Fitting a helical minibinder to the loops of a YbaK domain

How do you grip a surface that offers as much backbone as side chain? This site, on a bacterial YbaK/aminoacyl-tRNA synthetase-associated domain protein, is made largely of glycine-rich loops. A phenylalanine and a few valines offer nonpolar packing, but around them lie peptide groups that need hydrogen-bond partners. A binder has to cover the first kind of surface while satisfying the second.

Target sequence: MKTLVMETESKKPILVLMHGDCEVSTRQLARLMGVKHITPCEVEVAQKHTGYQVGGISPFGTRRQMPVYAESSLFQLSRIYINGGKRGFLVEIDPNNLREVLNVTEVEVALQASP

Starting binder, 68 residues long: QEFKTEEEFQAQQDENAEAIKRLLEKMKGLKPKDKKELVEIFQKYIEENPDKSYNEAFDMAIKELQSQ

In silico complex, binder last:
């Protein structure tokens, strides 16, 4: 699982939880949220919002509380690996525990990466 | 705190990761309601205390949870 920091056209940040090998349909996510567009945050902005280095962002303990959107198919898995707060540090969890504690909004916005 | 050296930034990331490890380990021994409460208190202290370390915020969150 990867944790992405994205923002609306008004610069409101959100977290997106996605399969590591998938991309986010920003068009579908924007439509679902009722905003004009969703784009990835710049690296320095993402690090400021989360308190983590990009590539090491944990969905837990972000510097700013942000709405969390999670790809619903993540919760069909018995175990996932999340980042524990620095690059290369992965922690195994039950995805249902993640859903239980983070107040996620479940979405279906995964795109398979092009071969 | 936004303008740290690379070494200070990496040390902060290591400390943040340690605090997340402590959080996830503590959650294993908690009932679902208490897991959610701990995460919410931790998030609150992270957000409200920008000058404190994540480990300090975790210690504060544990103390608050235990006082309930």
């Amino acid at each position: 699982m990867k944790t992405l920091v994205m923002e609306t056209e008004s610069k409101k940040p959100i977290l997106v939880l996605m399969h590591g090998d998938c991309e986010v349909s920003t068009r579908q996510l924007a439509r679902l949220m009722g905003v004009k567009h969703i784009t990835p945050c710049e690296v320095e902005v993402a690090q400021k919002h989360t308190g983590y280095q990009v590539g090491g962002i944990s969905p837990f303990g972000t510097r700013r509380q942000m709405p969390v959107y999670a790809e619903s198919s993540l919760f069909q898995l018995s175990r996932i690996y999340i980042n524990g707060g620095k690059r290369g540090f992965l922690v195994e969890i039950d995805p249902n525990n993640l859903r239980e504690v983070l107040n996620v909004t479940e979405v279906e916005v995964a795109l398979q990466a092009s071969p | 705190q936004e303008f740290k050296t690379e070494e200070e930034f990496q040390a902060q990331q290591d400390e943040n990761a340690e605090a997340i490890k402590r959080l996830l380990e503590k959650m294993k021994g908690l009932k679902p309601k208490d897991k959610k409460e701990l995460v919410e208190i931790f998030q609150k202290y992270i957000e409200e205390n920008p000058d404190k370390s994540y480990n300090e915020a975790f210690d504060m969150a544990i103390k608050e949870l235990q006082s309930q």

The binder's first helix runs past target Tyr52, Lys86 and Phe89, and its second follows the target loop from Phe60 to Gln65. Both pack on target Phe60, while the third helix contributes a single tyrosine. All structures here are predicted, and designs are ranked by a computational score, not by experiment. A script chose the edits, applying each to the best design so far. In the close-ups, the old side chain is gray, the new one orange and the target's residues blue.

We begin in the second helix with F42M. Binder Phe42 rested against target Gly61. Methionine made no steady target contact, though the backbone of binder Pro50 gained a hydrogen bond to target Arg63 and binder Tyr54 settled against target Phe60. A few other contacts dropped away. The design ranked better and took the lead. A flexible side chain may have let its neighbors adjust, but this mix of gains and losses does not clearly explain the result.

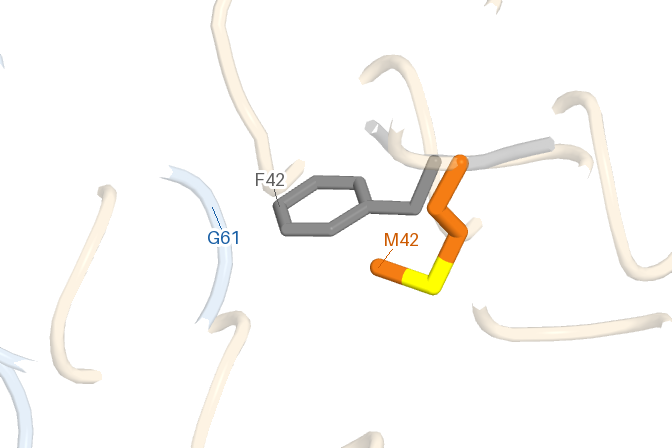
Binder edit F42M beside target Gly61. Only one of the repeated predictions is pictured each time, with dashes for its possible hydrogen bonds; a bond that most other predictions lack is treated as absent in the text.

Next came Q13H with P50A. In the first helix, binder Gln13 now only grazed target Gln53, Gly85 and Lys86, while Pro50, in a binder loop, made its backbone bond to target Arg63. The double variant yielded no confident pose and ranked far worse. Histidine may fit poorly, or losing proline may loosen the loop, but the two effects cannot be separated.

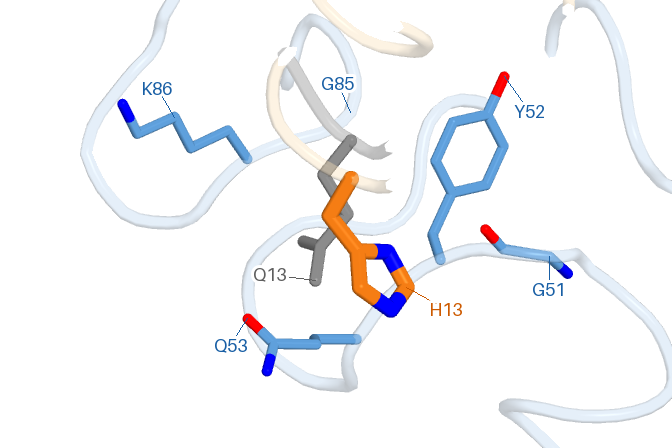
Binder edit Q13H with target Gly51, Tyr52, Gln53, Gly85 and Lys86.

I20H changed a first-helix isoleucine that packed on target Phe60 and Gly84. Histidine kept the Gly84 contact but traded Phe60 for packing and a hydrogen bond with target Ser58. Binder Leu23 and Val39 also came off Phe60. Despite some gains elsewhere, the design ranked far worse. The polar ring probably disrupted the nonpolar cluster around Phe60, a loss that a new hydrogen bond could not repay.

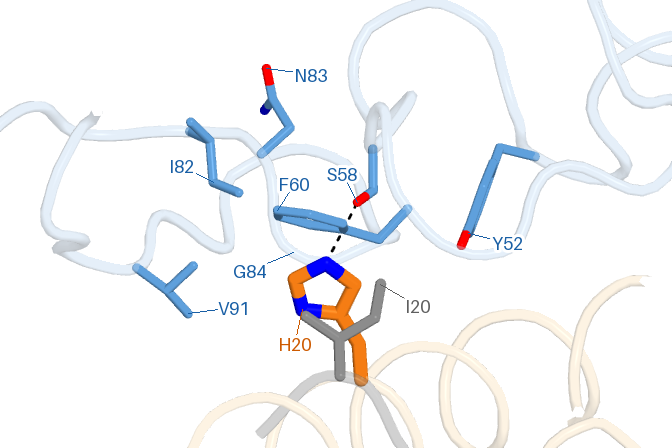
Binder edit I20H among target Tyr52, Ser58, Phe60, Ile82, Asn83, Gly84 and Val91.

One helical turn back, A17L enlarged an alanine that sat against target Lys86 and Phe89. With leucine there was no confident pose, and the design ranked far worse. Alanine's lone methyl group lets a helix lie very close to its partner, so three more carbons may simply have had nowhere to go.

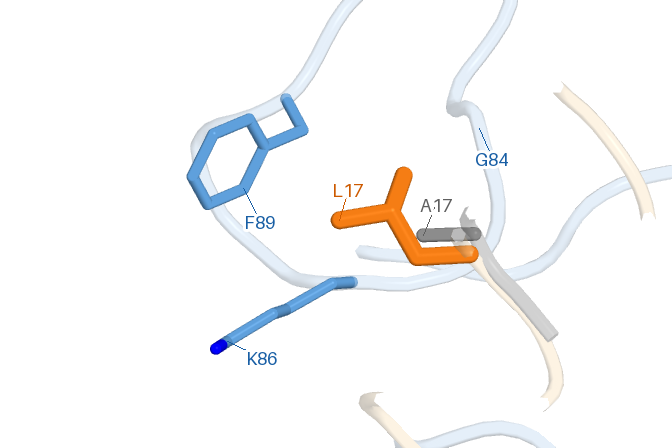
Binder edit A17L with target Gly84, Lys86 and Phe89.

Q13S and Q43Y replaced two glutamines at once. Binder Gln13 was barely in contact, whereas Gln43, in the second helix, hydrogen-bonded to the backbone of target Thr62 and packed on target Gln65. No confident pose emerged, and the pair ranked far worse. A rigid tyrosine would struggle to reproduce the amide's backbone bond, although the shorter residue at position 13 could also be responsible.

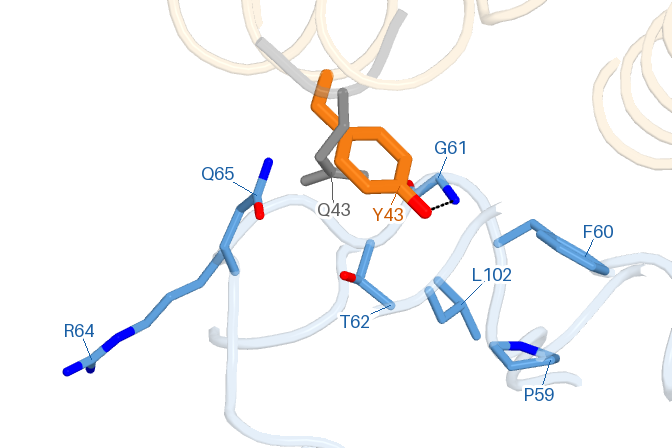
Binder edit Q43Y with target Pro59, Phe60, Gly61, Thr62, Arg64, Gln65 and Leu102.

Near the end of the second helix, E47M removed a glutamate that hydrogen-bonded to the backbone of target Gln65. Methionine packed on that residue instead. Binder Gln13 and Asn16 gained bonds to the target backbone, but binder Gln43 lost touch with Gln65, and binder Tyr54 with target Phe60. The design ranked worse. Since methionine cannot replace the carboxylate's hydrogen bond, that loss may have counted here, together with the lost packing.

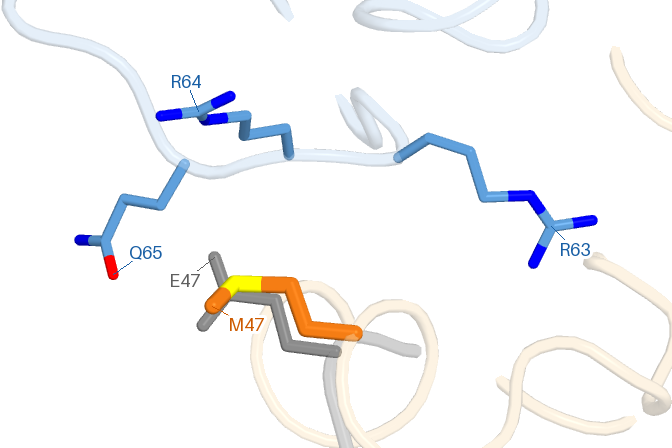
Binder edit E47M beside target Arg63, Arg64 and Gln65.

E47F exchanged the same backbone-bonding glutamate for an aromatic ring. Phenylalanine barely brushed target Arg63. A few contacts appeared elsewhere, but those that binder Pro50 and Tyr54 had gained with F42M disappeared. This design also ranked worse, plausibly because the ring gave up the contact with target Gln65 and found little to cover in return.

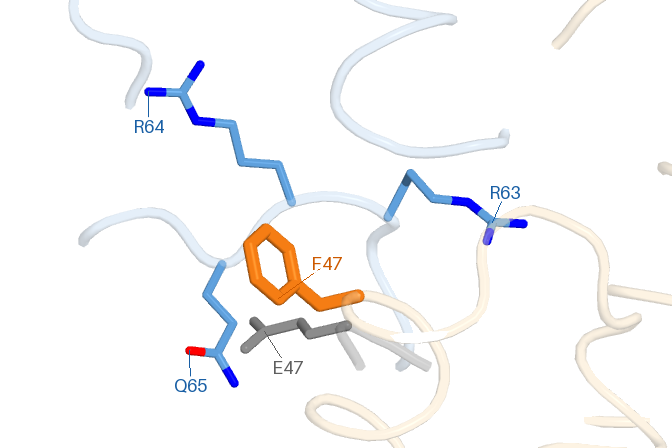
Binder edit E47F beside target Arg63, Arg64 and Gln65.

M42F with Y54H restored the original phenylalanine and altered the third helix. Binder Met42 had no steady contact, and Tyr54 lay on target Phe60 and Gly61. Afterward, Phe42 packed on Gly61 again and His54 hydrogen-bonded to that glycine's backbone. Binder Lys36 and Ile46 picked up packing on target Val101 and Arg63, respectively, while the Pro50 bond was lost. The design ranked better and became the new best. It differs from the start only by Y54H, so histidine is favored over tyrosine when Phe42 is present, perhaps because the smaller ring shares the space around Gly61 more easily.

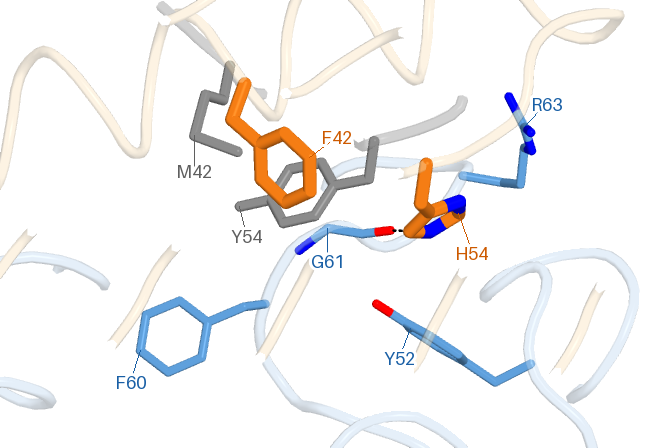
Binder edits Y54H and M42F with target Tyr52, Phe60, Gly61 and Arg63.

Q13I replaced a glutamine that, in this design, packed on target Gln53. Isoleucine touched target Tyr52, Gln53 and Lys86. Other contacts appeared too, including a hydrogen bond from binder His54 to target Arg63, while binder Phe9 left Gln53. The design ranked worse. The contacts do not readily explain this, though removing an amide may have left the nearby target backbone short of polar partners.

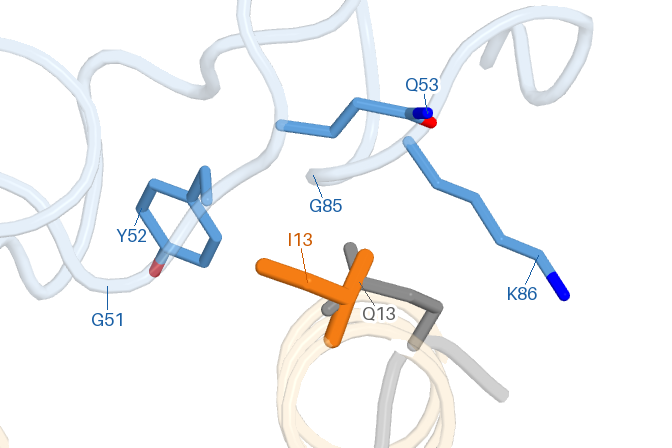
Binder edit Q13I with target Gly51, Tyr52, Gln53, Gly85 and Lys86.

D14E and I20L made two conservative changes in the first helix. Binder Asp14 formed a salt bridge with target Lys86, and Ile20 packed on target Phe60 and Gly84. Glutamate kept the bridge and added packing on the lysine, while leucine kept both of isoleucine's partners. The pair ranked worse. Leucine branches farther from the backbone and may fill the space less neatly, but neither edit was tested alone.

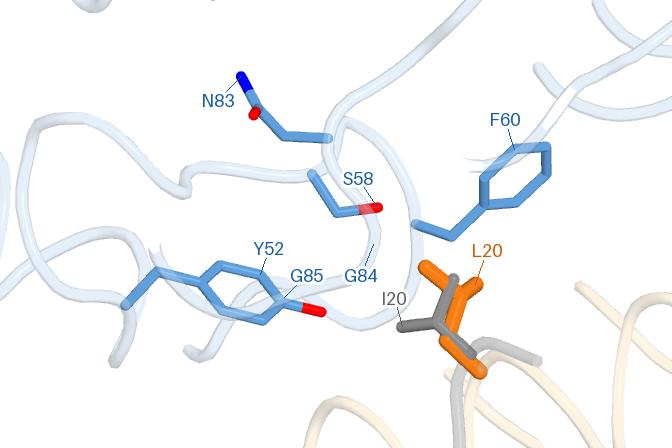
Binder edit I20L among target Tyr52, Ser58, Phe60, Asn83, Gly84 and Gly85.

E47M then came up again, this time alongside Phe42 and His54. Here binder Glu47 both packed on target Gln65 and hydrogen-bonded to its backbone. Methionine retained only the packing, and binder Gln43 again slipped off Gln65. The design ranked about the same, leaving the best unchanged. The hydrogen bond seems dispensable in this setting, which suggests that an edit's cost depends on its neighbors.

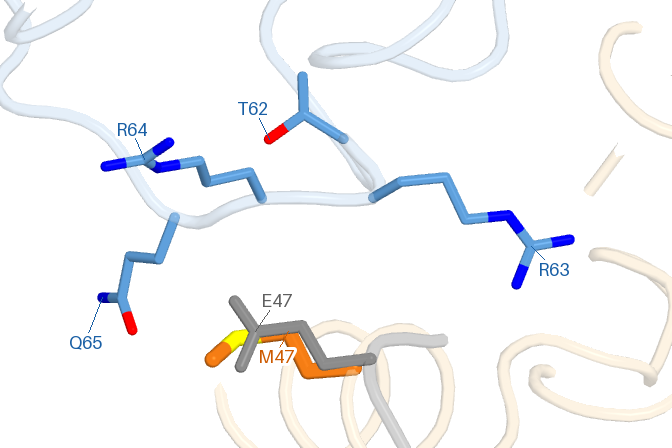
Binder edit E47M with target Thr62, Arg63, Arg64 and Gln65.

A17D with F42L changed the alanine against target Lys86 and Phe89 and the phenylalanine against target Gly61. Binder Asp17 packed on target Gly84 and Lys86 and made a backbone-to-backbone hydrogen bond with Gly84, but no longer touched Phe89. Binder Leu42 had no steady contact. The design ranked worse. Putting a charge in a tight space is one possible cost. Losing the Gly61 contact is a less convincing cause by itself, since F42M lost it too and ranked better.

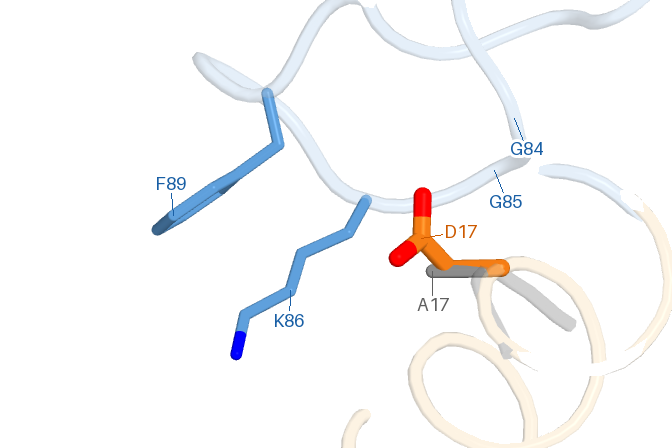
Binder edit A17D with target Gly84, Gly85, Lys86 and Phe89.

V39M lengthened a second-helix valine that packed on target Phe60 and Val101. Methionine reached both, while binder Lys36 lost its contact with Val101. The design ranked worse. Compact valine probably fills this space already, so a longer, more flexible chain may crowd its neighbors without finding new surface.

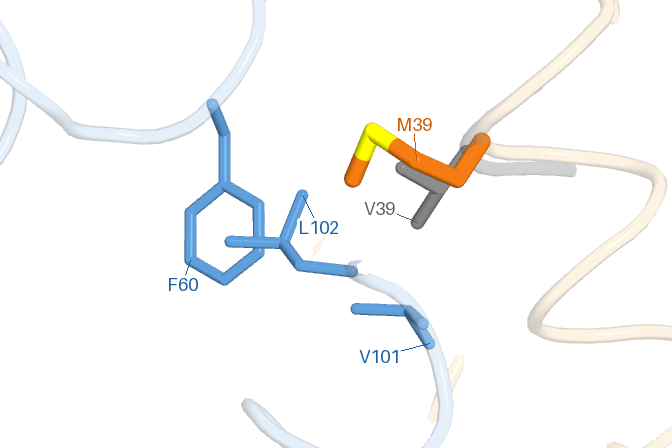
Binder edit V39M with target Phe60, Val101 and Leu102.

N16Q added one methylene group to a first-helix asparagine that lay against target Tyr52. Glutamine preserved that packing and hydrogen-bonded to the backbone of target Gly51, and binder Ala17 gained a contact with target Gly85. The design ranked better and took over as the best. Asparagine had made the Gly51 bond in some earlier models, so the extra reach likely makes it easier to form while staying on Tyr52.

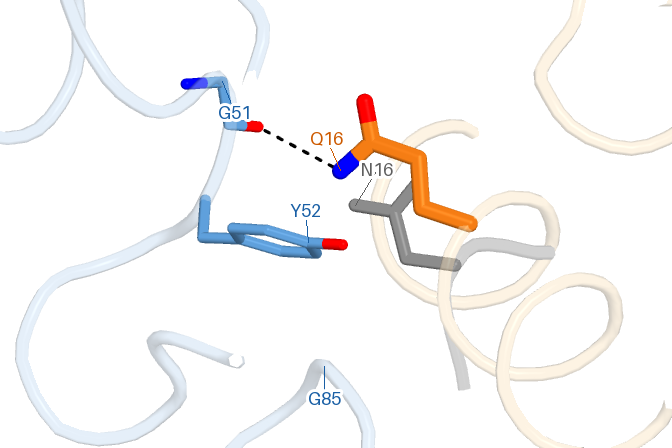
Binder edit N16Q with target Gly51, Tyr52 and Gly85.

I20W with F42V enlarged the residue on target Phe60 and Gly84 and shrank the one on target Gly61. Tryptophan kept isoleucine's partners, added packing on target Ser58 and Ile82, and hydrogen-bonded to Ser58. Valine made no steady contact, and binder Leu23 and Leu24 both lost Phe60. The design ranked far worse. Either edit could contribute, but the pattern recalls I20H: a ring at position 20 reaches Ser58 and appears to push its neighbors off Phe60.

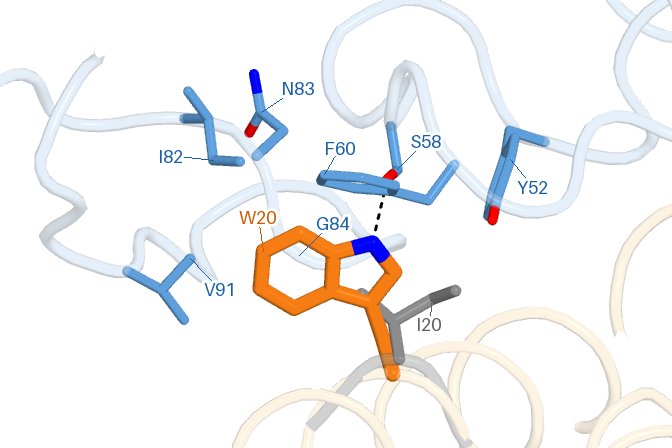
Binder edit I20W among target Tyr52, Ser58, Phe60, Ile82, Asn83, Gly84 and Val91.

Q13I and D14E were then combined. By now binder Gln13 hydrogen-bonded to the backbone of target Gly51 and Gln53 and packed on target Tyr52, while binder Asp14 held its salt bridge to target Lys86. Isoleucine packed on Tyr52 and Lys86, and glutamate lay along the lysine while keeping the bridge. Binder Gln12 picked up a bond to the Gly51 backbone, and binder Ala17 lost target Gly85. The design ranked better, although each edit had appeared in a lower-ranked variant. With Gln12 and Gln16 serving the target backbone, position 13 may have been free to turn nonpolar, but neither edit can take the credit alone.

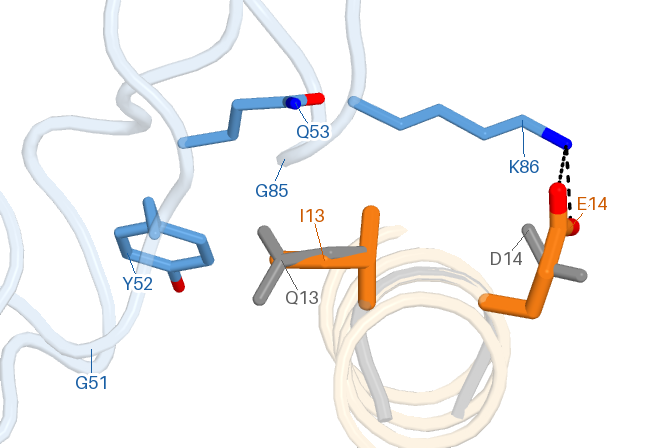
Binder edits Q13I and D14E with target Gly51, Tyr52, Gln53, Gly85 and Lys86.

That design was the best overall. It carries Q13I, D14E, N16Q and Y54H, ranks far better than the start and has a confident predicted interface.

Final binder sequence: QEFKTEEEFQAQIEEQAEAIKRLLEKMKGLKPKDKKELVEIFQKYIEENPDKSHNEAFDMAIKELQSQ

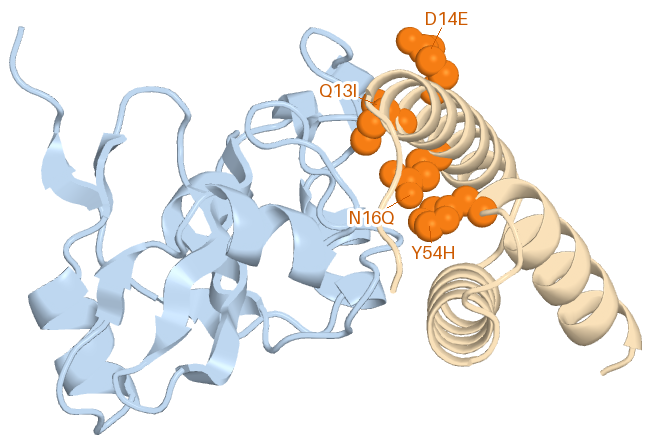
The whole final complex, with the target pale blue, the binder pale orange and the side chains that differ from the start as orange spheres.

What the predictions favor at this site is a closely fitted nonpolar center. Binder Ile20, Leu23, Leu24 and Val39 surround target Phe60, with Leu24 extending to target Val91, and Val39 and Met27 to target Val101. The compact, branched originals at positions 20 and 39 outranked every variant that replaced them, as did the small alanine at 17. Beside target Lys86, the best design pairs an acid at binder position 14 with isoleucine at 13, which was favored only in the company of Glu14 and Gln16.

Around that center, the predictions favor polar side chains that reach the target's backbone: binder Gln12 and Gln16 to target Gly51, binder Gln43 to target Thr62, and binder His54 to target Gly61. Binder Glu47 does the same for target Gln65, though methionine matched it in one setting, and position 42 accepted methionine as well as phenylalanine. The changes to avoid are rings at 20 or 47, bulk and possibly charge at 17, and extra length at 39. Both variants that pulled neighboring residues out of the cluster on target Phe60 ranked far worse, whatever new contacts they made.